Designing a minibinder against a bacterial VRR-NUC domain-containing protein

Target sequence, possibly one domain of the full protein: MRRLRLKTARKQWWRKPLVQFGRHALPAELVVLAVELRSAESGVWLNSRGLASGVADLIPDKSTASGFRTQRIALPEFVASTLRLIYRASGLRRGCPDLVIWSEKAVRLVEVKCPHWDKPSPEQKRFMRFAAKTGVRTRVVEWEFQNGAS

Starting binder, 78 residues: SLADDIEAKSGKKAYRLLKRIAKKYPEQRKRIDKFLKANKIKPDKNGNLTALQTHQVKLHLLMIAYEDDSLFDGIPDD

Predicted starting complex, target first:
């Protein structure tokens, strides 16, 4: 398994860690989203509660201390319907991966984990299993701070 | 910083910047035009994008910047 190595910008454990992106500080989830996108794809970093409503909540915003803000954005209907189907099939109310990436008619899901800090929860693993049963591709992208994260 | 400048832009300015990169770099133009078409991103009569479209364009700009931020050198961002 290959891990992304990201330069540290902020390591505060009680706030979202930030990584460098050029001369900028962003949450790792947003950097991974940018790295994972293919040429015709789009995507969002989701607030897990927003998935039940088909709404994305987390977007980049460097004016905030966290590097992101909540802003409710309606997802394209085919994306929202795909996620609602997985929630219905799984019986879950949470557990969708951090990133939802889509092209014209295909949806794929990417979970972002730093192995030193977290690993997929039982709900996330179950969600991803049911996503696969519905034909939705899932992936876990692991990252670590460059030079062994301290 | 480039990411800060991208994030701060209106949808109109972000779209304009993306089109300017496409104009200057033929290899980026094919990719950018495919992205815009596939996601049905088109400004309204006033040059504005929806909130979703604005997010999508900014994210695409960040993707390009992550790959090679020098592509933004010398490109007007007004």
């Amino acid at each position: 398994m290959r891990r992304l190595r990201l330069k540290t910008a902020r390591k505060q454990w009680w706030r979202k860690p930030l990584v460098q992106f050029g001369r900028h500080a962003l949450p790792a989830e947003l950097v991974v989203l940018a790295v994972e996108l293919r040429s015709a794809e789009s995507g969002v970093w989701l607030n897990s509660r927003g998935l039940a409503s088909g709404v994305a909540d987390l977007i980049p915003d460097k004016s905030t201390a966290s590097g992101f803000r909540t802003q409710r954005i309606a997802l394209p209907e085919f994306v929202a319907s795909t996620l609602r189907l997985i929630y219905r099939a799984s019986g879950l109310r949470r557990g969708c991966p951090d990133l939802v990436i889509w092209s014209e008619k295909a949806v794929r899901l990417v979970e972002v984990k730093c192995p030193h800090w977290d690993k997929p929860s039982p709900e996330q693993k179950r969600f991803m299993r049911f996503a696969a049963k519905t034909g939705v591709r899932t992936r876990v992208v692991e990252w670590e701070f460059q030079n062994g994260a301290s | 910083s480039l990411a800060d400048d991208i994030e701060a832009k209106s949808g109109k300015k972000a779209y304009r910047l993306l089109k300017r990169i496409a104009k200057k770099y033929p290899e980026q133009r094919k990719r950018i035009d495919k992205f815009l078409k596939a996601n049905k991103i088109k400004p309204d009569k006033n040059g504005n994008l929806t909130a979703l479209q604005t997010h999508q364009v900014k994210l695409h700009l960040l993707m390009i910047a992550y790959e090679d931020d020098s592509l933004f050198d010398g490109i007007p961002d007004d």

The site on the target includes a hydrophobic helical face (L33, A34, V35, L37) with F21 nearby, a loop running into a strand (S39 to V44), a patch formed by I73, P76 and W102, and an area around H24 and P60. The binder lays its fourth helix across this surface, flanked by its first and third helices. All structures and binding effects here are predictions from computer models, with nothing measured.

Round 1 makes the substitutions E7M, Q56N and M63I in the starting design, and the variant is predicted to bind more weakly. Originally, binder E7 rests on target P60, Q56 hydrogen-bonds to target S42, and M63 lies against target A34 and L37. Asparagine may be too short for that hydrogen bond, but the variant has no reliable modelled position, so the cause stays open.

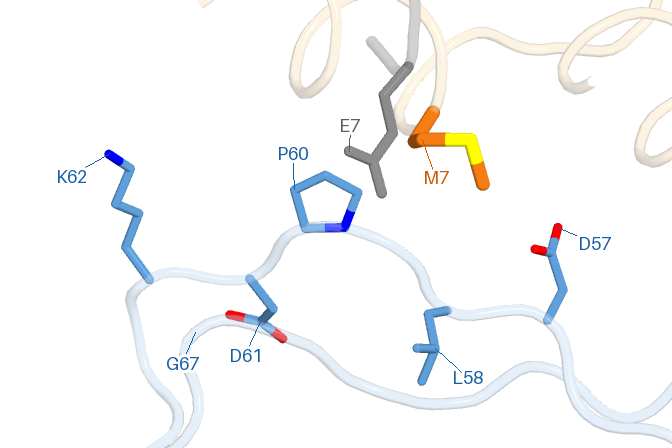
E7M near target D57, L58 and P60, with the old side chain gray, the new one orange and target residues blue. These views use one predicted model apiece and draw its polar contacts as dashes; the text counts only contacts that most of the models share.

Round 2 tries L52I and H55Y, which come out far behind in the prediction. Binder L52 normally sits on target I73, P76 and W102, while H55 touches target V44 and I73 and hydrogen-bonds to the backbone of target G43. Isoleucine branches closer to the backbone, and tyrosine is longer than histidine. Either could spoil the fit, though the new contacts cannot be modelled with confidence.

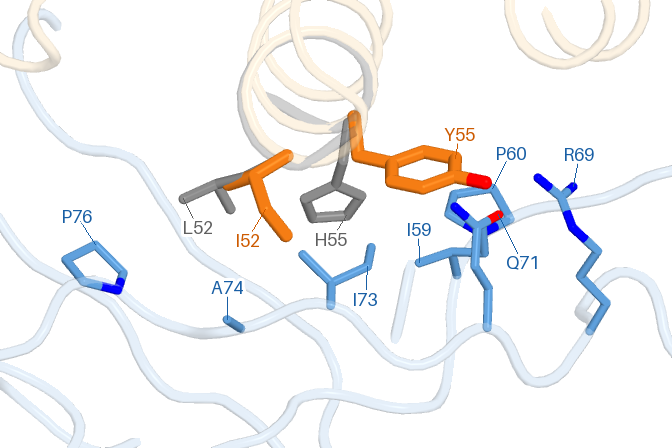
H55Y and L52I laid onto the earlier design's pose, near target Q71, I73 and P76.

Round 3 combines L52F, A65L and Y66I, and binding is predicted to be much weaker. In the starting design, binder A65 grazes target F21, and Y66 covers target F21 and V35. Phenylalanine might crowd the patch that L52 occupies, but again there is no dependable pose to inspect.

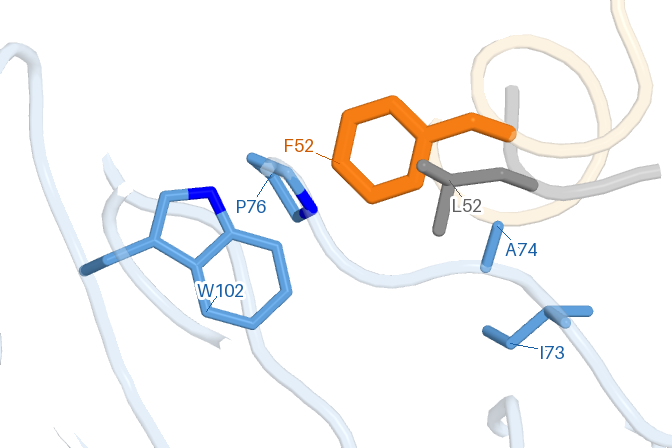
L52F beside target I73, P76 and W102.

With E7Y, L52F and Q56F, round 4 lands far behind in the prediction. All the new side chains are bulky aromatics, and binder F56 cannot make glutamine's hydrogen bond to target S42. The placement is uncertain here too. Replacing L52 is common to rounds 2 to 4, which suggests that leucine's shape matters without isolating it.

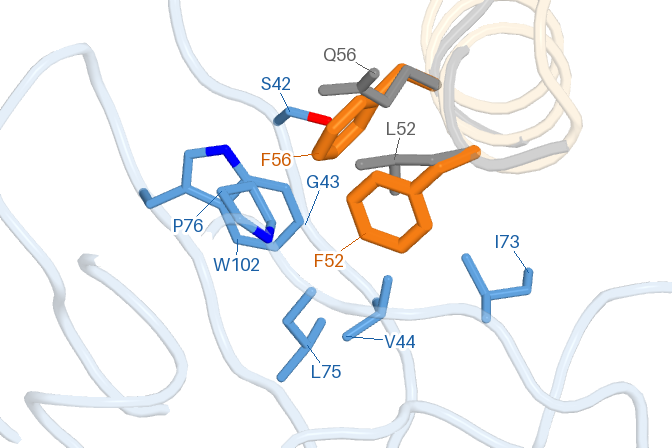
L52F and Q56F laid onto the earlier design's pose, near target S42, I73 and W102.

Round 5 pairs D4S with Y66I, and the result is predicted to bind more tightly. Binder position 4 has no lasting target contact before or after. I66 keeps tyrosine's contact with target F21 and trades target V35 for A34. A compact hydrophobic side chain plausibly suits this nonpolar surface, although the substitutions share the credit. This design becomes the current lead.

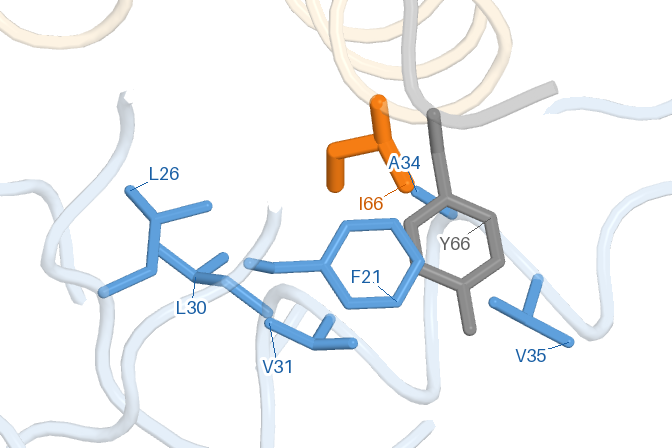
Y66I among target F21, A34 and V35.

In round 6, R31V alone comes out behind in the prediction. Binder R31 only brushes target S39, and valine makes no consistent contact. So small a difference hardly explains the result, though valine's lower preference for helices might contribute.

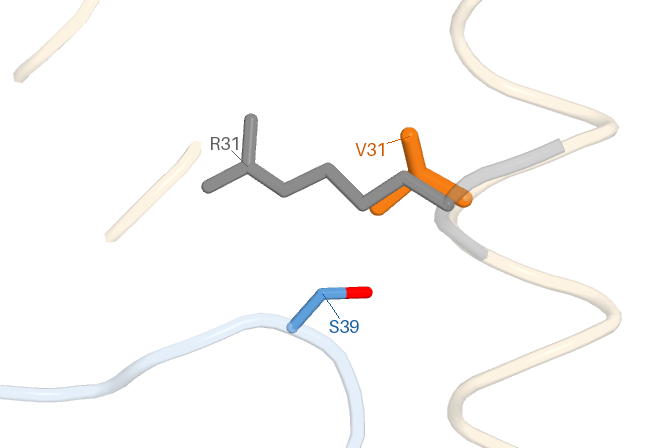
R31V next to target S39.

Round 7 brings F35Y and Q56V, with far weaker binding predicted. Both aromatics at binder position 35 only skim the target around S39 and E41. V56 still touches target S42 but cannot hydrogen-bond to it. Binder K34 and N39 also lose their hold on target A40, including N39's bond to its backbone, and binder E7 ends up near the like-charged target D57. The lost hydrogen bonds are a likely cost.

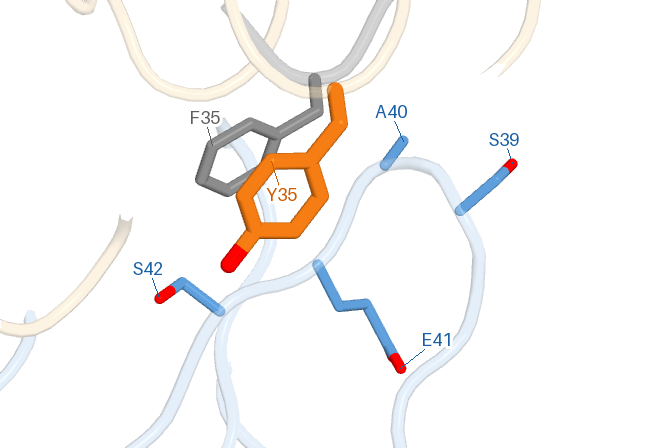
F35Y alongside target S39, A40, E41 and S42.

A38L and L59F, in round 8, leave the design well behind in the prediction, by a large margin. Binder L38 presses on target A40, which alanine hardly reached. F59 keeps leucine's contacts with target L33 and L37, and exchanges target G43 for A34. The whole binder shifts: N39 bonds to target S42 instead of the A40 backbone, H55 loses its bond to target G43, and E7 leaves target P60 and nears target D57. Added bulk seems to push the polar groups out of register.

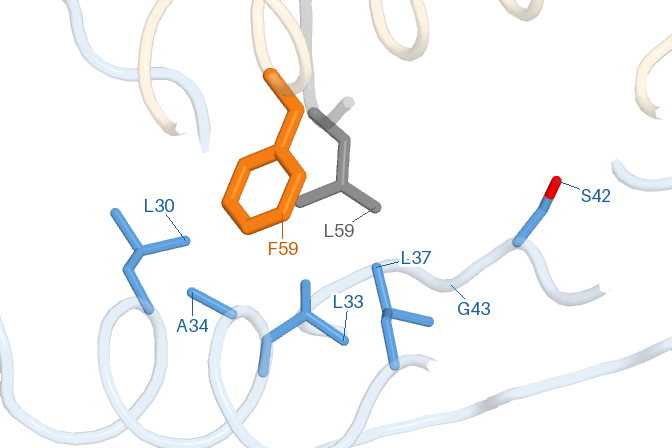
L59F facing target L33, A34, L37 and G43.

Round 9 introduces L2Q and M63L and is predicted to bind more weakly. Binder L2 leans on target H24, whereas the polar glutamine finds no stable partner. L63 retains target A34 but loses L37, and binder K34 comes off target A40. Reduced packing is a reasonable explanation, though it cannot be assigned to either substitution.

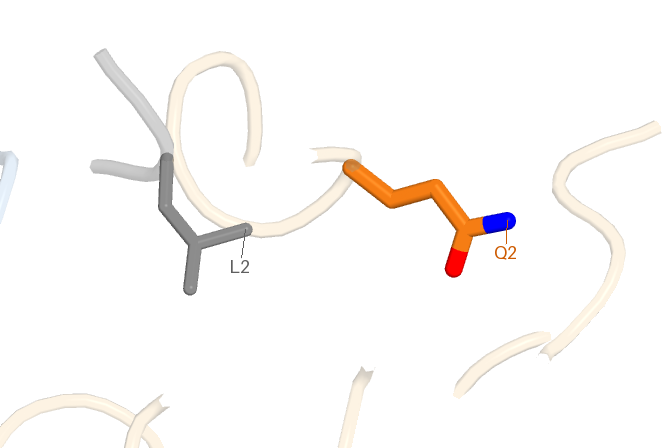
L2Q with the old binder laid onto the new pose and no target residue close enough to draw.

Round 10 changes only A8L and comes out ahead in the prediction. Alanine at binder position 8 has no regular contact with the target, while leucine reaches target P60. Covering the nonpolar proline ring probably supplies the gain, and leucine is well suited to a helix. L8 joins the current lead.

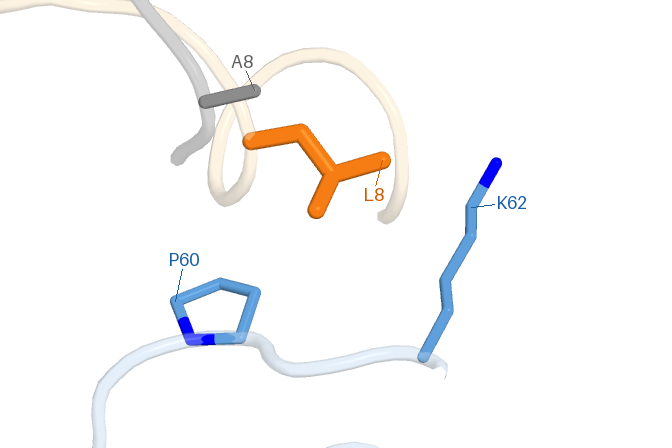
A8L near target P60 and K62.

For S1E and N39V in round 11, the prediction is much weaker binding. Binder S1 has a backbone hydrogen bond to target H24, but E1 merely grazes target R23. V39 has no amide for bonding to the target A40 backbone and only skims target E41 and S42. Binder A38 gains contact with target A40 as K34 loses it, and binder L59 leaves target G43. The missing hydrogen bonds may well outweigh the new packing.

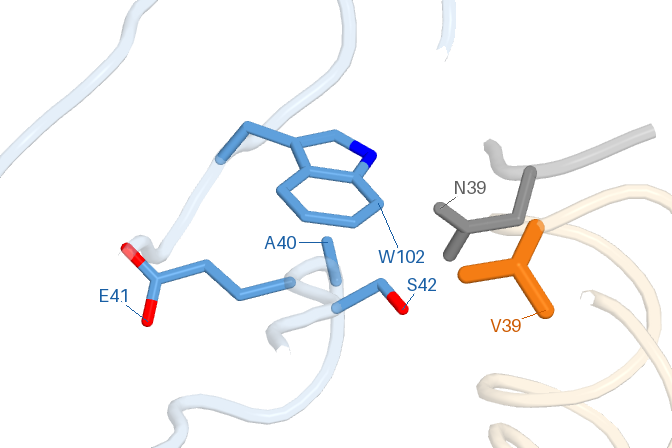
N39V beside target A40, E41 and S42.

Round 12 combines K45E, L59M and D69P, giving a design predicted to bind more tightly. Binder loop position 45 stays clear of the target, and P69 drops aspartate's faint contact with target F21. M59 sits on target L33 and A34, giving up L37 and G43. Binder N39 adds a hydrogen bond to target S42, L62 settles on target F21, and M63 leaves target A34. Flexible methionine may let the helix seat better, though the loop changes could also be responsible. All three pass into the current lead.

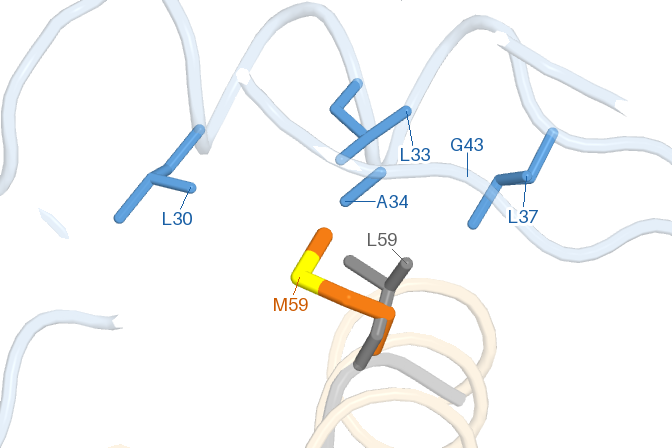
L59M against target L33 and A34, with L37 and G43 nearby.

Round 13 tests S4D, E7L and L8A, and falls behind in the prediction. In the current lead, binder S4 touches target G22 and R23 and makes a backbone hydrogen bond to H24, while D4 engages only target H24. L7 moves onto target P60, abandoning glutamate's hydrogen bond to target H24 and its contact with L26. A8 loses target H24 and scarcely reaches P60, consistent with round 10. Elsewhere, binder R31 gains target S39 and I66 loses target V35.

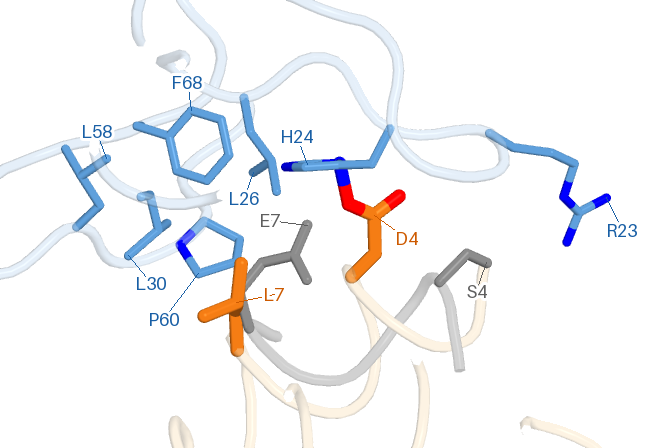
E7L and S4D around target R23, H24, L26 and P60.

F35S by itself, in round 14, is predicted to bind far more weakly. Binder F35 now rests on target A40. Serine instead touches target S39 and bonds to its backbone, and binder A38 meets target A40. However, binder N39 loses its bond to the A40 backbone, and M63 loses target L37. The phenyl ring may position this region in a way that a new hydrogen bond cannot replace.

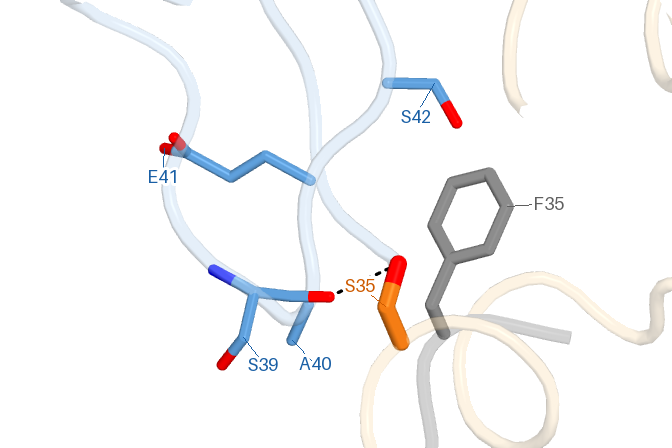
F35S near target S39 and A40.

Round 15 makes A38V, and predicted binding is about the same. Valine keeps alanine's contact with target E104 and adds target A40, while binder R31 picks up target S39. The extra packing brings no evident benefit, so the current lead keeps alanine.

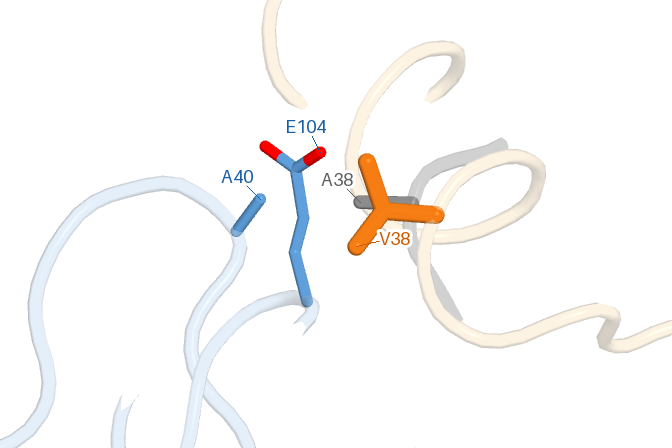
A38V by target A40 and E104.

Round 16 tries E7P, H60A and M63A, which come out roughly level in the prediction. Binder P7 gives up target H24 and L26, A60 loses a marginal contact with target S39, and A63 touches target A34 instead of L37. Meanwhile, binder D5 packs against target R23 and L8 against target F68. The old contacts may be dispensable, or the gains may offset them. These substitutions are not kept.

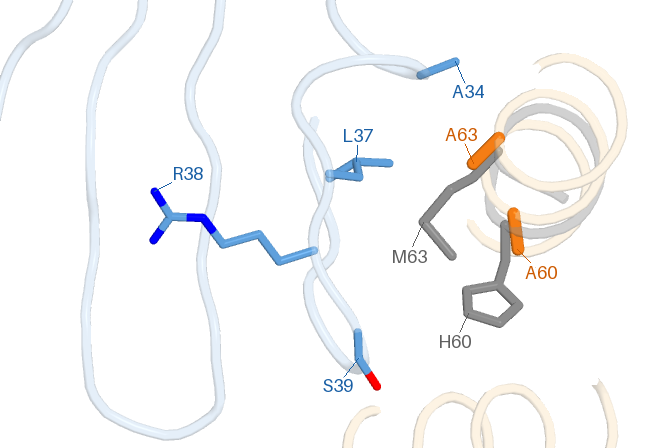
M63A and H60A near target A34, L37 and S39.

The best design overall comes from round 12 and carries D4S, A8L, K45E, L59M, Y66I and D69P. It is predicted to bind far more tightly than the start, with a confidently modelled interface.

Final sequence: SLASDIELKSGKKAYRLLKRIAKKYPEQRKRIDKFLKANKIKPDENGNLTALQTHQVKMHLLMIAIEDPSLFDGIPDD

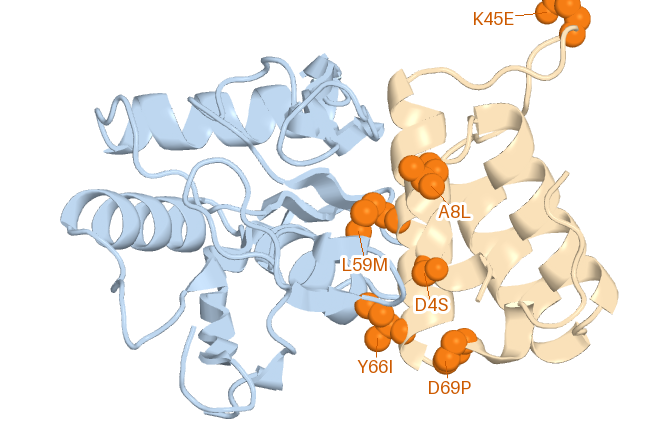
The final complex, with the target pale blue, the binder pale orange and side chains that differ from the start as orange spheres.

Against this target, the predictions favor medium-sized hydrophobic side chains along the binder's fourth helix: L52 on target P76 and W102, M59 on target L33 and A34, and I66 on target F21, A34 and V35. They also favor polar partners for the target's loop and strand: binder N39 for target A40 and S42, H55 for target G43 and D57, and Q56 for target S42. On the first helix, binder S4 and D5 engage target R23 and H24, with D5 forming a salt bridge to R23. The clearest single-substitution evidence supports binder L8 over target P60, F35 over target A40, and keeping R31, while positions 7, 60 and 63 look more forgiving.

The predictions disfavor aromatics at binder positions 52, 56 and 59, although these appear only in combinations. Above all, avoid disturbing the hydrogen bond from binder N39 to the target A40 backbone, since every variant seen to lose it is predicted to bind much more weakly.